A cysteine in a loop, next to a set of strands, marks the binding site on the target, a DUF1652 domain-containing protein from Pseudomonas. The binder is a nanobody.

Target sequence: MDMLIKQLKTVTAGRYHIVTETSPEGLQVDCLDLQCNLVATRRLTAAQLQNKILMTAVYADLKGTLGY

Starting nanobody: ELQLVESGGGLVQAGGSLTVSCAASGDVSKIAIMGWSRQAPGKERELVAVIMDDGSTDYADTVKGRFTISRDNAKNTLYLQMNSLKPEDTAMYYCAAHRYRYMRLTRHWGQGTQVTVSG

Co-folded model of the target and the binder:
Amino acid sequence: MDMLIKQLKTVTAGRYHIVTETSPEGLQVDCLDLQCNLVATRRLTAAQLQNKILMTAVYADLKGTLGY
Amino acid sequence: ELQLVESGGGLVQAGGSLTVSCAASGDVSKIAIMGWSRQAPGKERELVAVIMDDGSTDYADTVKGRFTISRDNAKNTLYLQMNSLKPEDTAMYYCAAHRYRYMRLTRHWGQGTQVTVSG
Repeated sequence: MDMLIKQLKTVTAGRYHIVTETSPEGLQVDCLDLQCNLVATRRLTAAQLQNKILMTAVYADLKGTLGY
Repeated sequence: ELQLVESGGGLVQAGGSLTVSCAASGDVSKIAIMGWSRQAPGKERELVAVIMDDGSTDYADTVKGRFTISRDNAKNTLYLQMNSLKPEDTAMYYCAAHRYRYMRLTRHWGQGTQVTVSG
């Protein structure tokens, strides 16, 4: 999961800020524009984070939502 | 609760330098982004610079190469070093922080510090 977040940060550099919060219950990913307005949020449970196929799909979906 | 207090503003000559500071106190946990915004008279507040929890930074095009944002985590203090100041940099400079609380990202503002650049 950390590698996918790192990749997202790299791909979106210069257009979006990506911030996250991790808890025992899961992961939240927040995407902000360059004025720090929230433009997308994804929340993933701990069970979902263990599913490699799902995580690849979520990464692709979030990239597409941000216009990549 | 998180409190942000700016300081270090003042009057400076064009071409000069100034550092403004923002002290964070209270509940300083889970800060994901800190940054500086500015508002000149009669204009909208605009983002100047941000620093992320991972240390990465971003700047508005109008200040890139002249301003440097940094953070001292031991002191919970954010800095903006402003070099090669121009009259158009004259504004109230506000510190902002975005922090997580219960999986919710919220924005917090300071009261601002005035920077005036005379030509």

All structures here are predicted, and every verdict on binding is computed from them rather than measured. Residues are numbered sequentially along each chain, not by an antibody scheme.

At the start, the binder's CDR1 loop rests on target Val19, CDR2 on target His17, and framework Leu47 on target Gln35. CDR3 stretches from the target's strands to its loop at Cys36. Each mutant is made from the best design so far, called the reference, and compared with it.

## K30G and M103S

Do K30G and M103S together hurt or help predicted binding?

Result: Neither. In CDR1, glycine gives up a faint contact with target Glu21. In CDR3, serine keeps a backbone hydrogen bond to target Gln28 but loses the one to Glu21, along with methionine's packing on both. Binder Arg107 gains packing on target Cys36. The start remains the reference.

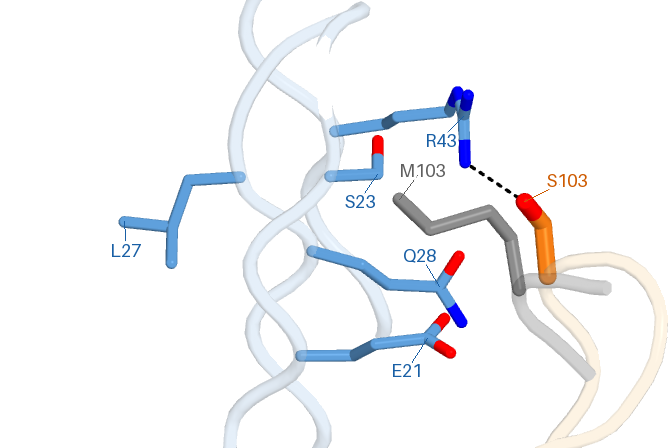
M103S near target Glu21, Gln28 and Arg43, with the old side chain gray, the new one orange and target residues blue. Dashes in these pictures mark polar contacts in a single prediction; only those that persist from model to model count as bonds in the text.

## M52L

Does M52L make a better or a worse predicted binder?

Result: A better one. Leucine lies against target His17, as methionine did at this CDR2 position, and its less flexible side chain may suit the ring better. Elsewhere, binder Lys30 settles against target Glu21, and binder Arg107 loses a hydrogen bond to target Asn37. M52L is carried forward.

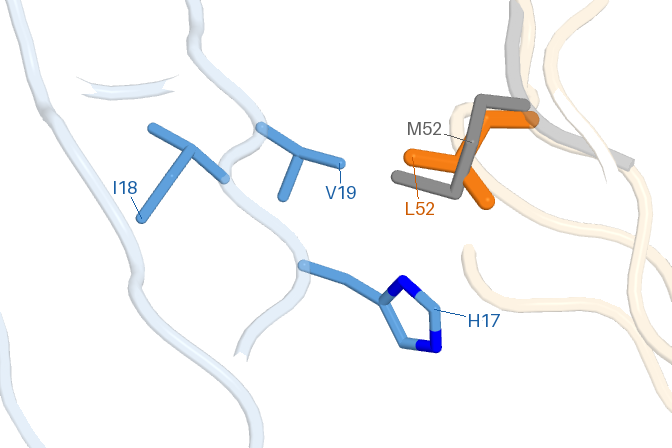
M52L beside target His17, Ile18 and Val19.

## M103G

Which is expected to bind more tightly, the M103G mutant or the reference?

Result: The mutant. Methionine's packing on target Glu21, Leu27 and Gln28 disappears, but the backbone now hydrogen-bonds to target Arg43 as well as Gln28. Glycine's flexibility may help CDR3 fit against these strands. Binder Leu52 also reaches target Val19, while binder Lys30 stops packing on Glu21. M103G is kept.

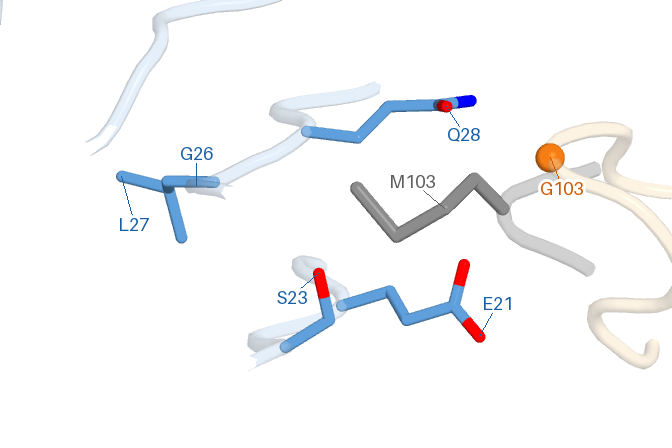
M103G with target Glu21, Leu27 and Gln28.

## A32V

Is A32V bad news for binding?

Result: No, predicted binding rises. This CDR1 position touches target Val19 before and after, and valine plausibly covers that hydrophobic side chain more fully. Binder Ile33 loses contact with target Cys36, and binder Leu52 with Val19, yet the mutant becomes the reference.

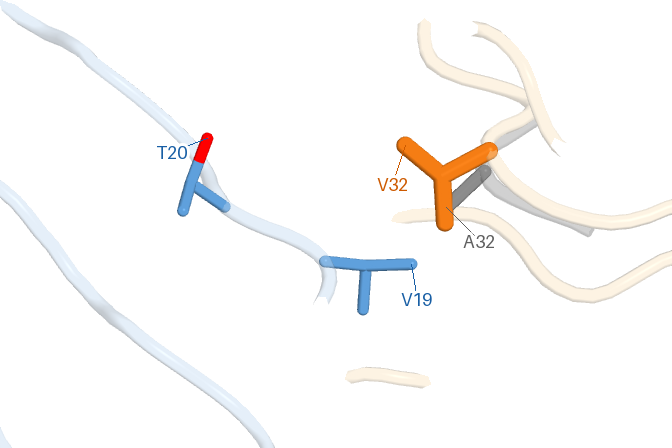
A32V next to target Val19 and Thr20.

## V32S

How does V32S alter the modelled interaction?

Result: It is greatly diminished. Serine still touches target Val19, so the contacts alone do not explain the drop. A small polar side chain is probably a poor partner for a hydrophobic one. The binder keeps Val32.

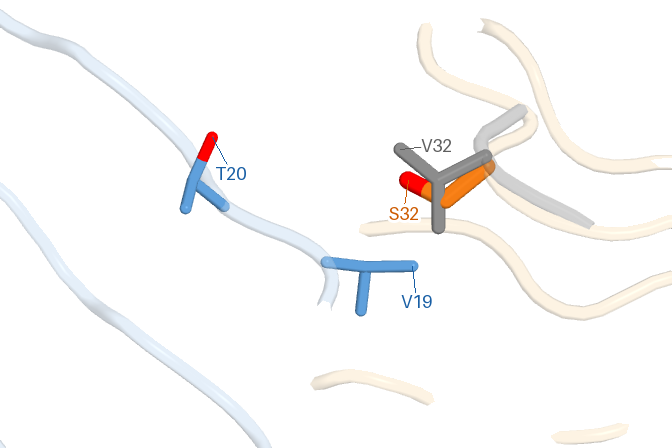
V32S next to target Val19 and Thr20.

## R107L

Does R107L help or hurt computed binding?

Result: Neither. In CDR3, Arg107 hydrogen-bonds to the backbone of target Gln35 and Cys36 and leans on Cys36, whereas leucine finds no lasting partner. Binder Ile33 also loses target Leu32, and binder His98 loses Cys36. The contacts leave unexplained why this is tolerated, and the reference stands.

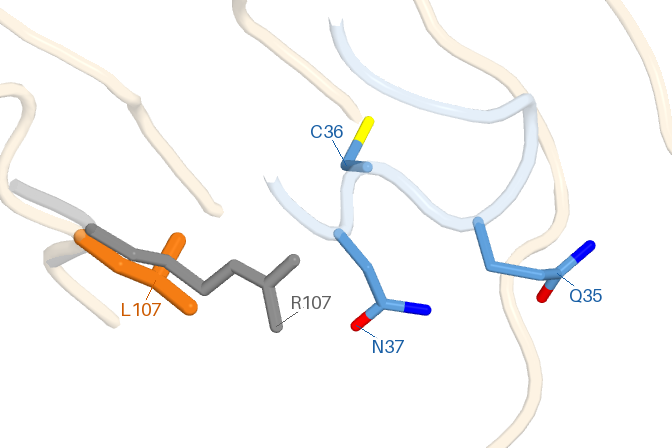
R107L by target Gln35, Cys36 and Asn37.

## I33E

Would you expect a better or a worse binder from I33E?

Result: A far worse one, by prediction. Ile33 in CDR1 covers target Val19 and Leu32. The mutant cannot be placed reliably on the target, so its contacts are unknown, but burying a charge against these hydrophobic residues is likely to be costly. Ile33 stays.

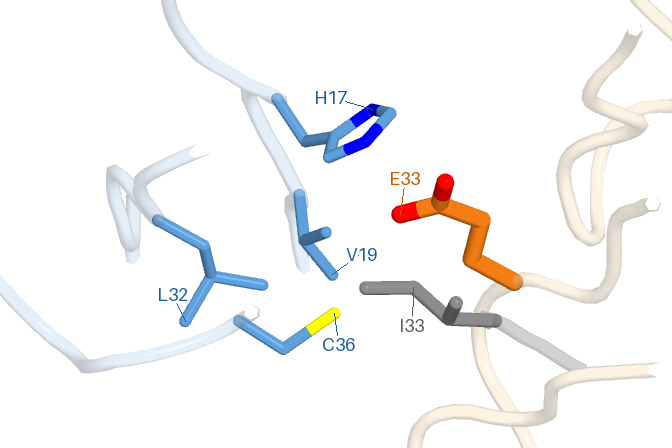
I33E with target His17, Val19, Leu32 and Cys36.

## D58I

Compare D58I with the reference: which is predicted to hold the target more tightly?

Result: The reference. Aspartate and isoleucine both meet target His17 from CDR2, but in the mutant binder Leu47 no longer rests on target Gln35. Isoleucine's branching close to the backbone may fit poorly here. The change is dropped.

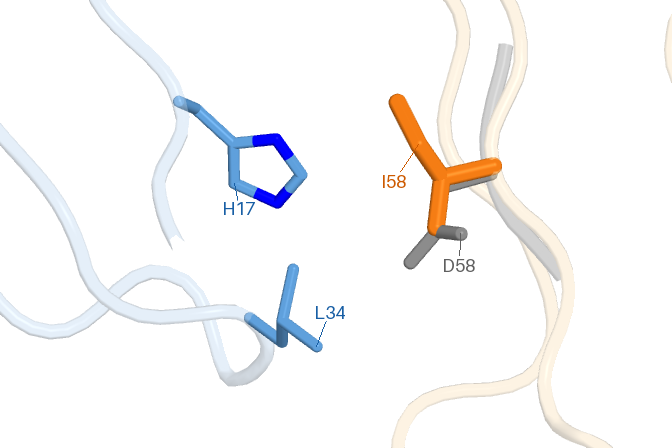
D58I beside target His17 and Leu34.

## Y100N and G103Y

Do Y100N and G103Y spell trouble for binding?

Result: Yes, predicted binding suffers badly, and no dependable bound arrangement emerges. In the reference, Tyr100 of CDR3 hydrogen-bonds to target Asp30 and the Val19 backbone while lying across Val19, Thr20, Glu21, Gln28 and Asp30. Asparagine is probably too short to do this. Tyrosine at binder position 103 might also disturb the backbone bonds to target Gln28 and Arg43, so neither change can be blamed alone. Both are dropped.

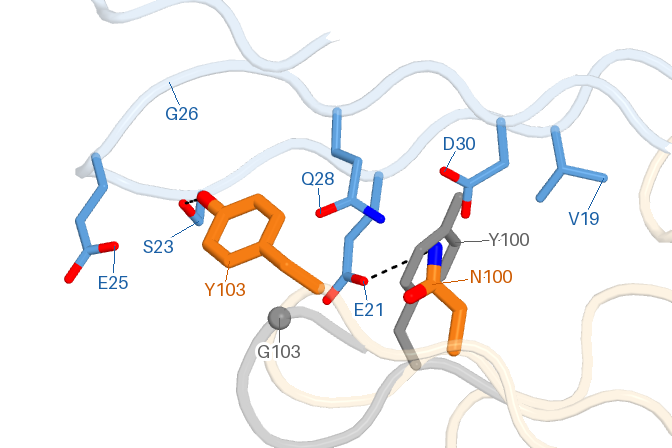
Y100N and G103Y with target Val19, Glu21, Gln28 and Asp30.

## K30T and V32I

What do K30T and V32I do to the computed interaction?

Result: They weaken it sharply, leaving the binder's placement uncertain. Threonine cannot replace the salt bridge from binder Lys30 to target Glu21, and isoleucine may crowd target Val19. The earlier mutant with K30G tolerated losing lysine, which hints at crowding, but neither change is tested alone. The reference is unchanged.

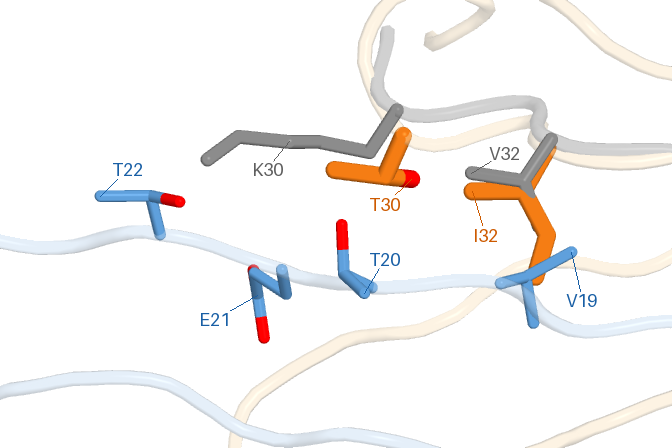
V32I and K30T, laid onto the earlier design's pose, near target Val19, Thr20 and Glu21.

## G103R

Is G103R predicted to hurt or help binding?

Result: Neither. Arginine preserves the backbone hydrogen bonds to target Gln28 and Arg43. It adds a salt bridge to target Glu25 but brings its positive charge close to that of Arg43, and these effects may cancel. The binder keeps Gly103.

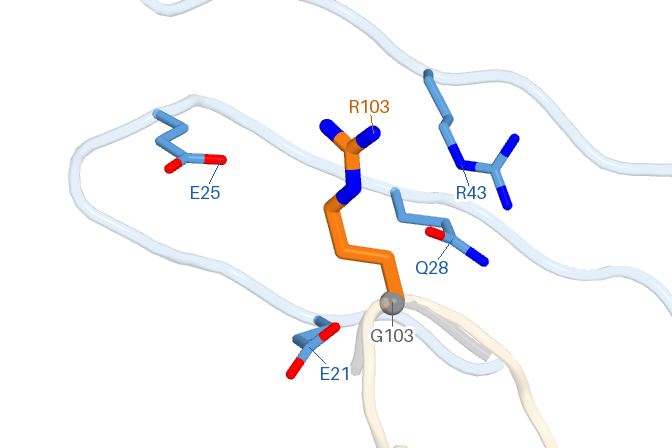
G103R among target Glu25, Gln28 and Arg43.

## L52Q and G103T

Is the binder better or worse with L52Q and G103T?

Result: Much worse, in the prediction. Where leucine sat against target His17, the polar glutamine only grazes Lys9, His17, Ile18 and Val19. Threonine keeps the backbone bond to target Gln28 but not to Arg43. Among other shifts, binder Ile33 moves from target Leu32 to His17. Either change could be responsible, and neither is kept.

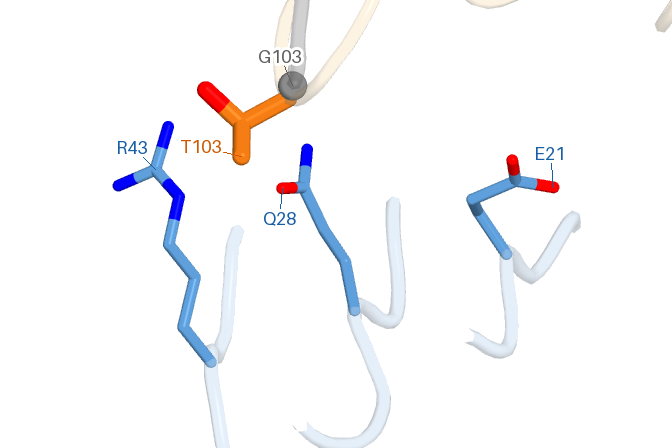
G103T with target Glu21, Gln28 and Arg43.

## H98I and T106V

Which has the tighter modelled binding, the reference or the mutant with H98I and T106V?

Result: The mutant. In CDR3, isoleucine takes histidine's place against target Cys36, and may better match that fairly nonpolar side chain. Position 106 has no persistent contact as threonine or valine. Binder Ile33 trades target Leu32 for Cys36, binder Leu105 gains target Val19, and binder Arg107 loses its bond to target Gln35. The credit belongs to the pair, and both are carried forward.

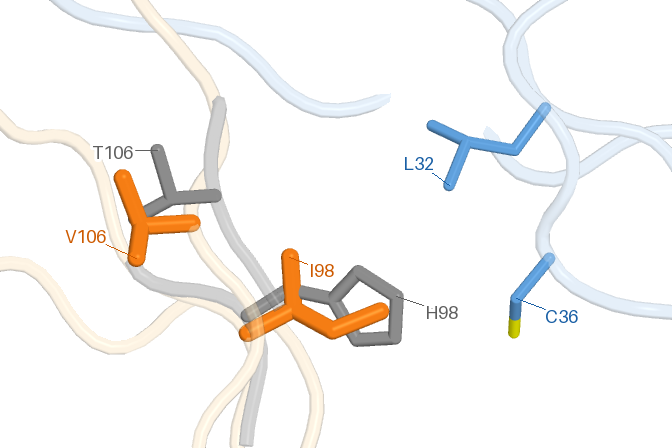
H98I and T106V with target Leu32 and Cys36.

## D58Y

Is D58Y bad news for predicted binding?

Result: No, it is neutral. Tyrosine packs against target His17 and Leu34, which aspartate only brushes, yet the added contact brings no clear benefit. Asp58 stays in the binder.

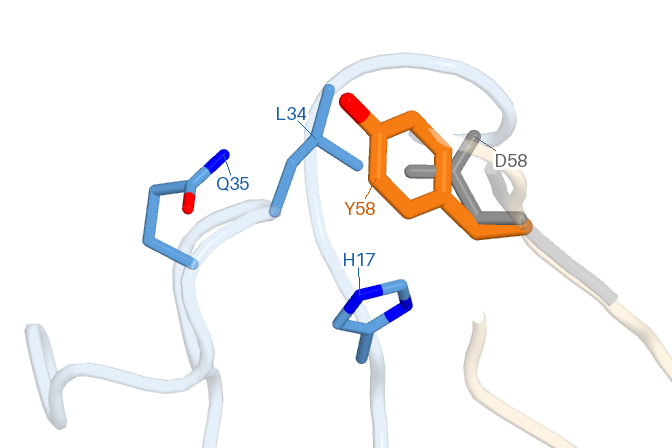
D58Y beside target His17, Leu34 and Gln35.

## L105H

How does L105H affect the predicted interaction?

Result: It is severely weakened. Leu105 in CDR3 lies across target Val19, Asp30 and Leu32, and with histidine no trustworthy complex is obtained. A flat, polar ring probably fits this largely hydrophobic patch poorly. Leucine is retained.

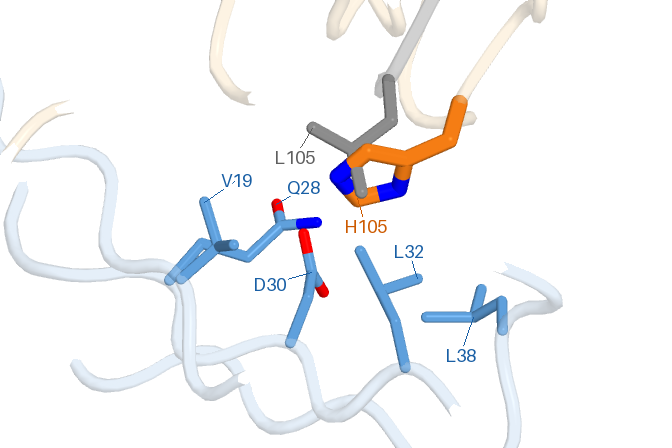
L105H with target Val19, Asp30 and Leu32.

## V50E

Does V50E hurt or help modelled binding?

Result: It hurts. Val50 in CDR2 only skims target His17 and Cys36, while glutamate forms a hydrogen bond to His17. Binder Ile33 and Arg107 gain contacts too, though binder Tyr100 loses target Gln28. The cost of partly burying a charge may outweigh the gains, and the change is dropped.

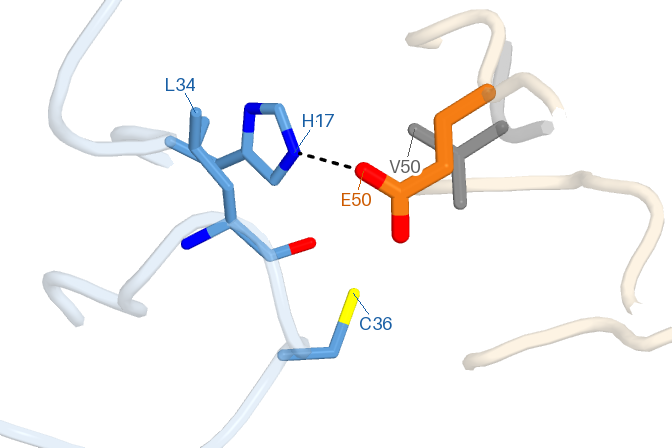
V50E near target His17, Leu34 and Cys36.

## R107A

Does R107A give a better or a worse binder?

Result: A far worse predicted binder. Alanine loses arginine's hydrogen bond to the backbone of target Cys36. Binder Ile33 also leaves Cys36, and binder Tyr100 loses its packing and hydrogen bond with target Val19. Leucine was tolerated in an earlier reference without arginine's bonds, so side-chain bulk here may help hold CDR3 in shape. Arg107 stays.

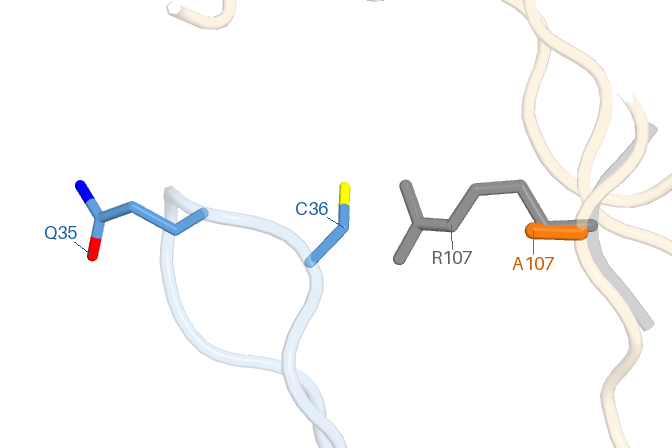
R107A by target Gln35 and Cys36.

## Y102G

Which should bind more tightly, the Y102G mutant or the reference?

Result: Neither; they are predicted to be about equivalent. This CDR3 position makes no lasting target contact with either residue, which probably explains why the ring is dispensable. The reference stands.

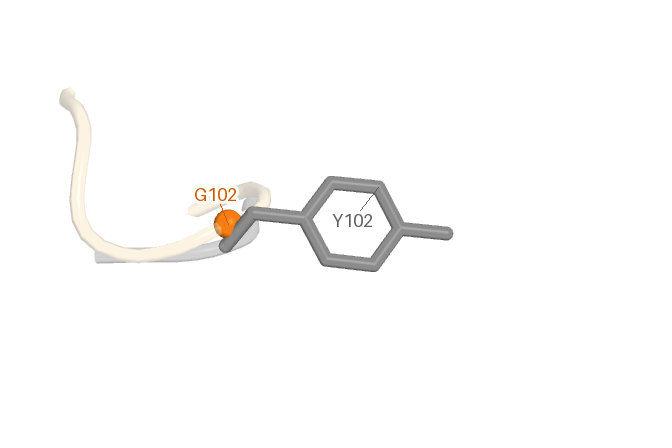
Y102G, with no target residue close enough to be drawn.

## What the target wants

The best design overall carries A32V, M52L, H98I, M103G and T106V. It ranks far above the start in predicted binding, and its interface is modelled with confidence.

Final nanobody: ELQLVESGGGLVQAGGSLTVSCAASGDVSKIVIMGWSRQAPGKERELVAVILDDGSTDYADTVKGRFTISRDNAKNTLYLQMNSLKPEDTAMYYCAAIRYRYGRLVRHWGQGTQVTVSG

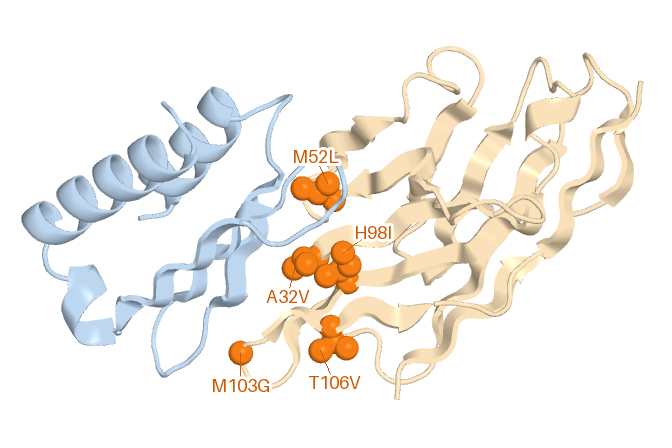
The whole final complex, with the target pale blue, the binder pale orange and side chains that differ from the start as orange spheres.

The predictions favor hydrophobic cover for the target's Val19, Leu32 and Cys36, supplied by the binder's Val32, Ile33, Leu105 and Ile98, the last tested only with Val106. They also favor leucine at binder position 52, against target His17.

Polar contacts surround this core. Binder Tyr100 bonds to target Asp30 and the Val19 backbone, and binder Lys30 and Asp54 form salt bridges with target Glu21 and Lys9, respectively. Binder position 103 does best with glycine or arginine, whose backbones reach target Gln28 and Arg43. Binder position 107 appears to need more bulk than alanine offers.

The predictions argue against polar or charged replacements at binder positions 32, 33 and 105, glutamate at 50 and isoleucine at 58. They favor preserving the hydrophobic fit over simply adding contacts at its edge.